The target, an MmcQ/YjbR family DNA-binding protein from Microbacteriaceae: MDDGVVERFLEGLAGAGAGFPFGEGTRVWKVGGKVFALETERFGRPVVSVKALPENVVHVVAGVDGIAPGYHLNKKHWVTVDAGGIVEPGLVLELIEESHAIVVASLPRRLRLTLDGTATGSLNGDR

The starting design, a 93-residue minibinder: SSRIRDSMRRFANLIERAPERGGQVEALFAVYANQARSLRAELARAGRERDARLMEEFIRLAERALEEFRRTGSVPPEFARRLRAIAERVLAQ

Backbone model:
Amino acid sequence: MDDGVVERFLEGLAGAGAGFPFGEGTRVWKVGGKVFALETERFGRPVVSVKALPENVVHVVAGVDGIAPGYHLNKKHWVTVDAGGIVEPGLVLELIEESHAIVVASLPRRLRLTLDGTATGSLNGDR
Amino acid sequence: SSRIRDSMRRFANLIERAPERGGQVEALFAVYANQARSLRAELARAGRERDARLMEEFIRLAERALEEFRRTGSVPPEFARRLRAIAERVLAQ
Repeated sequence: MDDGVVERFLEGLAGAGAGFPFGEGTRVWKVGGKVFALETERFGRPVVSVKALPENVVHVVAGVDGIAPGYHLNKKHWVTVDAGGIVEPGLVLELIEESHAIVVASLPRRLRLTLDGTATGSLNGDR
Repeated sequence: SSRIRDSMRRFANLIERAPERGGQVEALFAVYANQARSLRAELARAGRERDARLMEEFIRLAERALEEFRRTGSVPPEFARRLRAIAERVLAQ
């Protein structure tokens, strides 16, 4: 996968912002103050850790080389995904988008409505 | 809305690679199906019946593609073409 594709995708998600609360080795992505993705390296390879529904954690870890239970994260709810080419780009991006959606769904209604009405990907596209 | 079509395109593109990437196709479908069913329900509640039907058609076609892959080890090329065609119609003016 192109080195910048994951970062550009993350930057385009509604309300997404990044920081380095653990130092420069791990970029942490938040929406509404909650973490939905972490970018780092493992064994010289770029990885991204994302939240997933527990049933999807089981499916993707069992079914895909390059996806493991969350590294230093709650393994019931998180996976760590190789972003260096082992996992298909489309699957990497879909997992990131799902994590963002899970976290957004957990936000207070007022914040959700702000993200819903003013960001790309709105269902209000019919006019 | 472009984001929804991009997700649908990502799935269709991975289907084309099913002989090489079968486990990743199944994983992507499992993830996408949860999102797609939720979106279909939202579209129906919003009165967007045409778009809800398109999402339902996409999901059923994706399921058929996976069934073909499980049975034969490959997916006929028309599945990806048809999935992309549906993706271009969802939320279109």

The site centers on a target helix bearing the acidic E94, E97 and E98 alongside G90 and L91. The target's E88 lies just before this helix, and its N56 to D65 stretch lies nearby. The binder approaches mainly with its first two helices.

None of these binders has been made or assayed, so all structures and outcomes are predictions. Each design makes one swap in the parent, the best binder so far.

With Q35R, in binder helix 2, predicted affinity rises. The glutamine hydrogen-bonds to target E98, whereas arginine forms salt bridges with target E94 and E97. Positive charge plausibly suits this acidic patch, although the binder also shifts and other contacts change. This design becomes the parent.

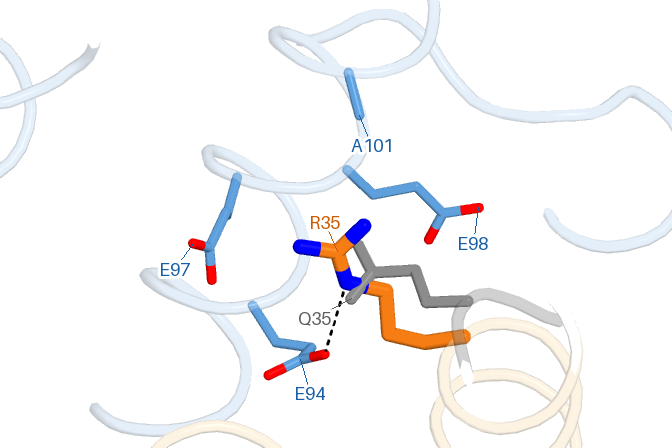
Q35R near target E94, E97 and E98, with the old side chain gray, the new one orange and target residues blue. Each close-up shows one of several predicted models, with close polar atoms joined by dashes; some don't hold up in repeat predictions, and the text doesn't count them.

R48K, in a binder loop, leaves predicted affinity about level. The parent's arginine lies against target R127, a like charge, while lysine finds no lasting partner and the pose shifts. Relief from repulsion may offset the lost contact. The parent stays.

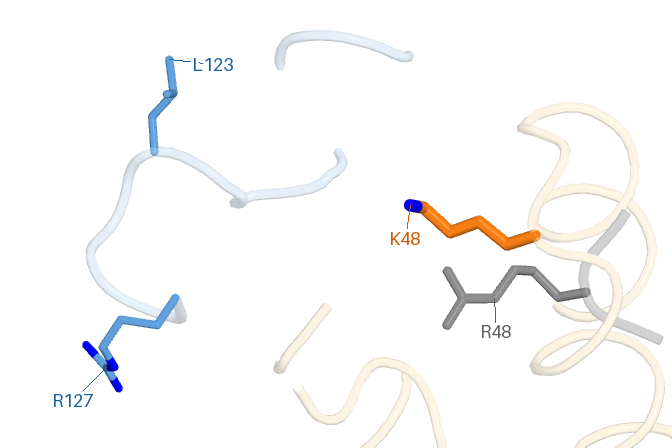
R48K with target L123 and R127.

After R10E, in binder helix 1, the modelled interface deteriorates sharply. Arginine rests against target G90 and forms salt bridges with E94 and E97. With glutamate the binder cannot be placed reliably, probably because an acid now faces the acids that arginine paired with.

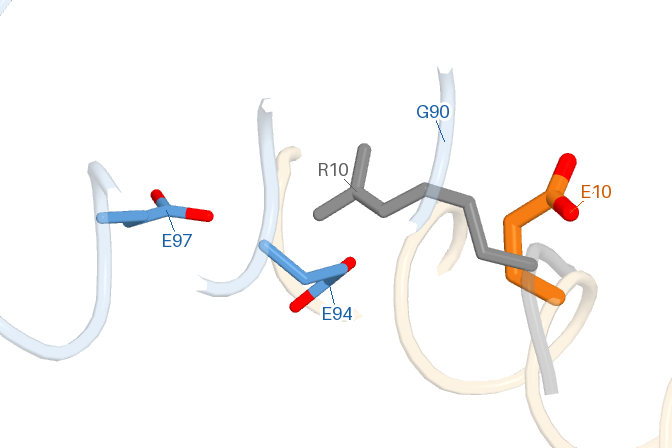
R10E beside target G90, E94 and E97.

Predicted affinity falls steeply with R10K. Lysine keeps the positive charge, yet no dependable binding arrangement emerges. Charge alone therefore seems insufficient: engaging both target E94 and E97 may take arginine's longer reach and broad guanidinium group.

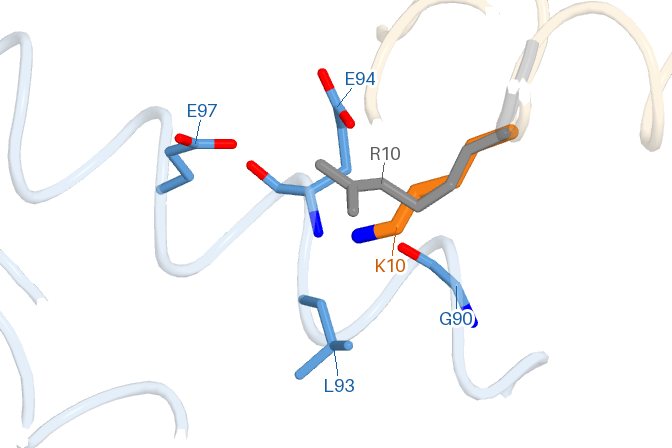
R10K laid onto the parent's pose, with target G90, L93, E94 and E97.

A30L, in binder helix 2, makes little difference to the modelled interface. Leucine lies against target H59 just as alanine does, and binder L43 gains contact with target L123. The extra bulk appears tolerated but unrewarded, and it is not carried forward.

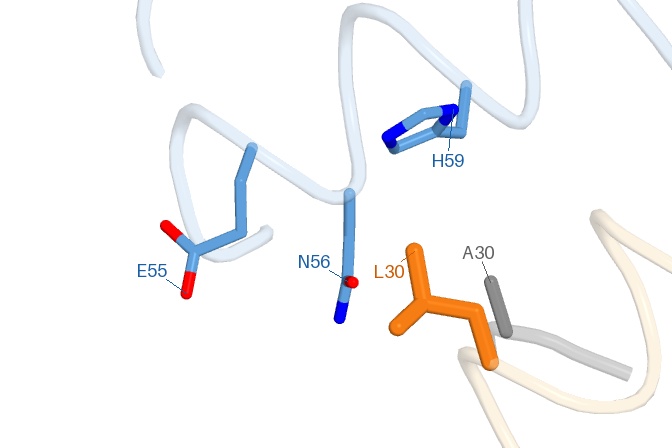
A30L near target E55, N56 and H59.

With R10H, predicted affinity falls far below the parent's. Arginine's salt bridges to target E94 and E97 give way to an uncertain placement of the whole binder. Histidine is shorter and mostly uncharged at neutral pH, so it probably cannot span those acids.

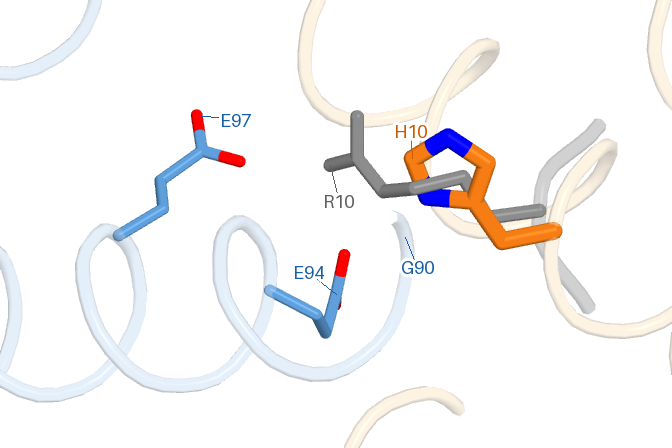
R10H beside target G90, E94 and E97.

S7Y, in binder helix 1, makes the modelled interface deteriorate severely. Serine hydrogen-bonds to target E94, whereas the tyrosine variant has no trustworthy docked position. A large ring may not fit where binder R10 and R35 also converge on that glutamate.

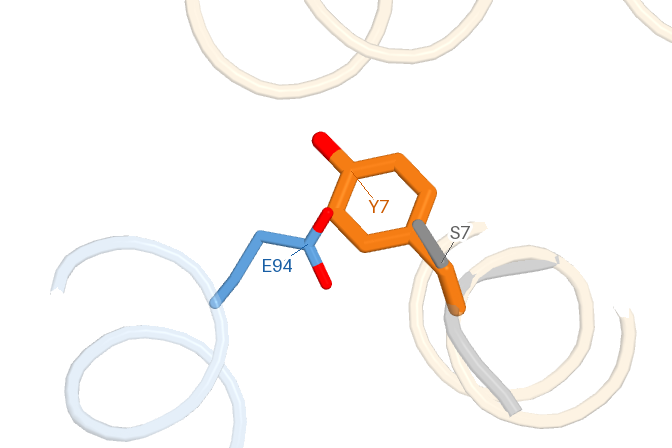
S7Y laid onto the parent's pose, with target E94.

Predicted affinity holds steady with L91H, near the binder's C-terminus. The leucine only grazes target N124, and histidine keeps no consistent contact as the pose shifts. Little seems to depend on this peripheral position, and the parent is retained.

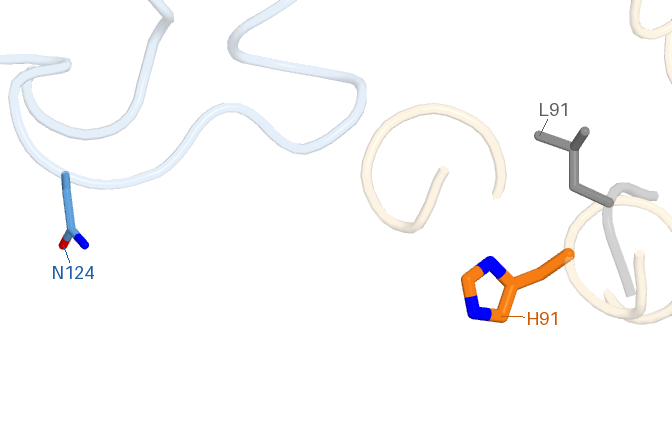
Binder swap L91H with target N124.

A46W, in binder helix 2, leaves the modelled interface about as good as before. Alanine just brushes target R127, while tryptophan lies against target D116. Elsewhere, binder R3 loses its packing against target E97. The gain and loss may cancel, and the swap is not kept.

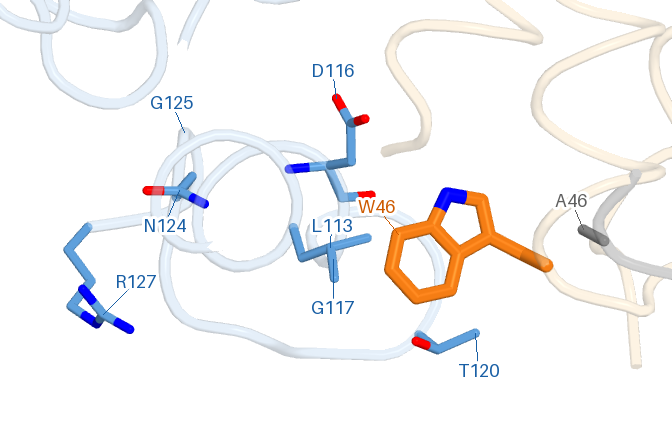
A46W among target residues including D116, N124 and R127.

With S7A, predicted affinity falls. Alanine lacks the hydroxyl that bonds to target E94 and hardly reaches that residue. Binder R10 also loses contact with target G90, though binder R35 gains a salt bridge to target E98. Taken with the tyrosine result, this suggests that position 7 needs both small size and a hydrogen-bond donor.

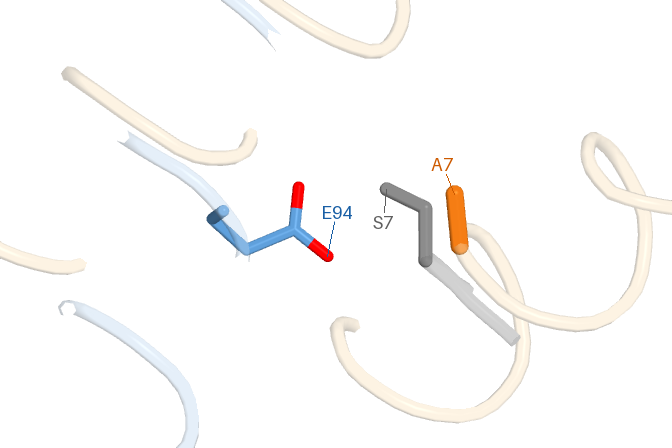
S7A beside target E94.

The modelled interface improves greatly with R21Y, in binder helix 1. Arginine touches target E88 and forms a salt bridge with it, while tyrosine keeps the contact without the charge pairing. Binder R10, Q24 and L28 gain contacts with target L93, D65 and E88 respectively, as binder A30 leaves target H59. The ring may seat both helices more snugly, outweighing the lost bridge. The parent is now Q35R+R21Y.

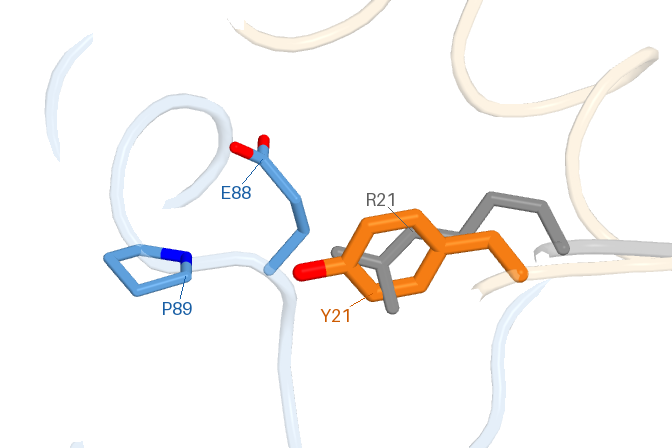
R21Y with target E88 and P89.

With Q24N, in binder helix 2, predicted affinity falls a long way. Glutamine lies along target V64 and D65 and hydrogen-bonds to the D65 backbone. Asparagine, one methylene shorter, meets target G63 instead. Other contacts rearrange too, and binder Y32 loses its hydrogen bond to target E88. The amide apparently needs glutamine's length to reach the target loop.

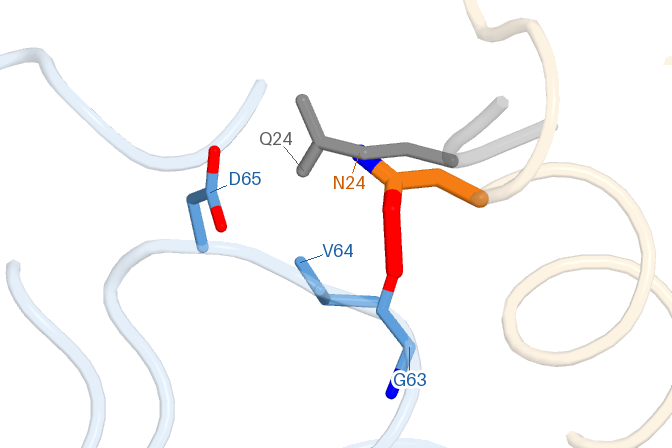
Q24N beside target G63, V64 and D65.

R48Y leaves predicted affinity essentially unchanged. In this parent the loop arginine has no stable partner, whereas tyrosine touches target L123 and hydrogen-bonds to N124. These added contacts do not explain the flat result, and the parent stands.

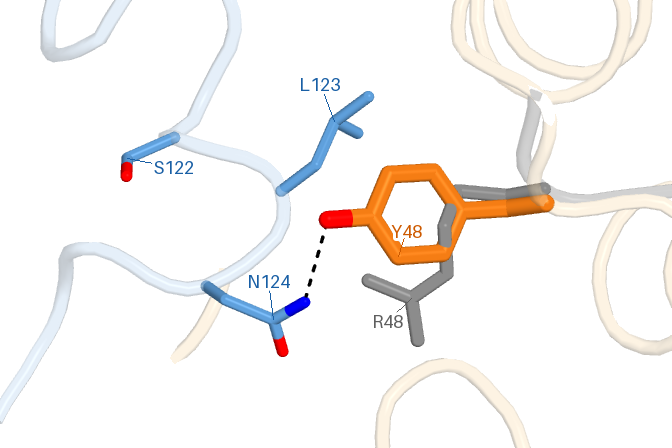
R48Y with target S122, L123 and N124.

Predicted affinity rises with L28I, in binder helix 2. Leucine touches target V64, E88 and L91, while isoleucine keeps only target L91. The contacts alone do not account for the gain, though the β-branched shape may fit that nonpolar surface more comfortably. The swap joins Q35R+R21Y in the parent.

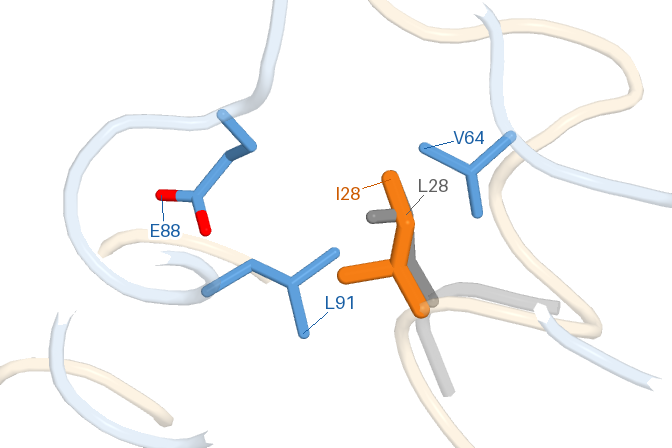
L28I near target V64, E88 and L91.

With Y32W, in binder helix 2, the modelled interface deteriorates drastically. Tyrosine nestles among target E88, G90, L91 and E94, hydrogen-bonding to E88 and to the backbone of L91. Tryptophan retains only the E94 contact, and binder V31 comes away from target L91. The larger ring, lacking a hydroxyl, seems to match neither the shape nor the polar groups of this niche.

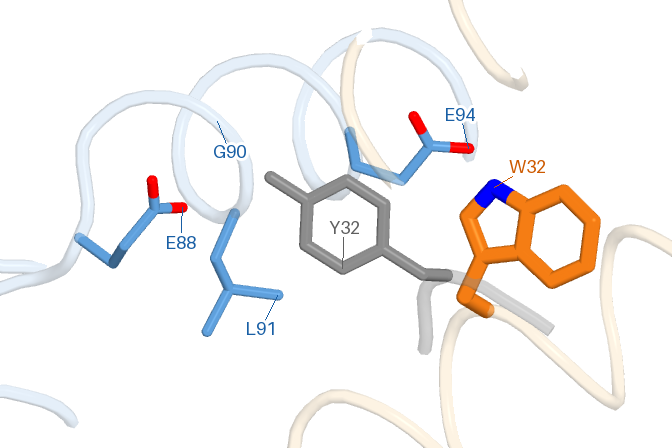
Y32W among target E88, G90, L91 and E94.

Predicted affinity falls heavily with R10L. The parent's arginine touches target G90 and L93 while bridging E94 and E97, but with leucine no convincing complex emerges. A nonpolar side chain cannot form those salt bridges. Together with glutamate, lysine and histidine, it points to a need for arginine's charge and geometry combined.

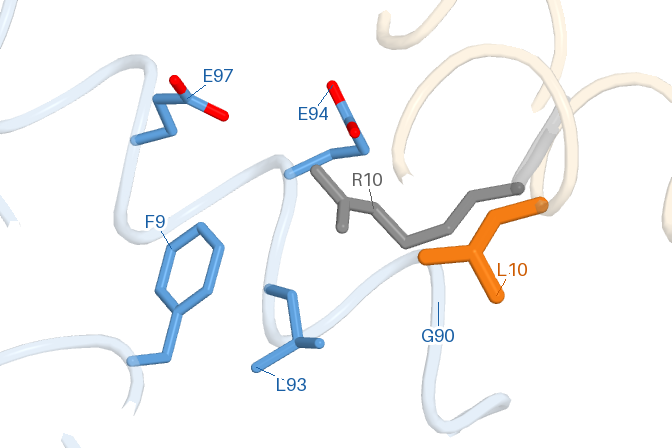
R10L with target F9, G90, L93, E94 and E97.

The best design overall is Q35R+R21Y+L28I, with a confidently modelled interface and predicted affinity far above the start: SSRIRDSMRRFANLIERAPEYGGQVEAIFAVYANRARSLRAELARAGRERDARLMEEFIRLAERALEEFRRTGSVPPEFARRLRAIAERVLAQ

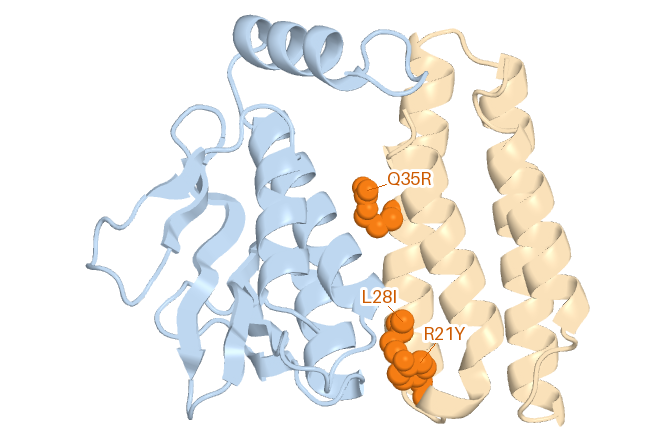
The final complex, with the target pale blue, the binder pale orange and the side chains of Q35R+R21Y+L28I as orange spheres.

The predictions favor a binder that meets target E94 and E97 with arginines at positions 10 and 35, supported by a small hydrogen-bonding serine at 7. Around target E88 and L91, they favor tyrosines at binder positions 21 and 32, the first for packing and the second for hydrogen bonds as well, with isoleucine at 28. Binder position 24 does better with an amide long enough to reach the backbone of target D65.

The changes to avoid are replacing binder R10, even with lysine, giving position 7 a bulky ring or removing its hydroxyl, shortening Q24 and enlarging Y32. The swaps tried at binder positions 30, 46, 48 and 91 scarcely move predicted affinity, even when they add contacts. In these models, the target rewards precise side-chain length, shape and charge at the center of the site more than extra contact at its edges.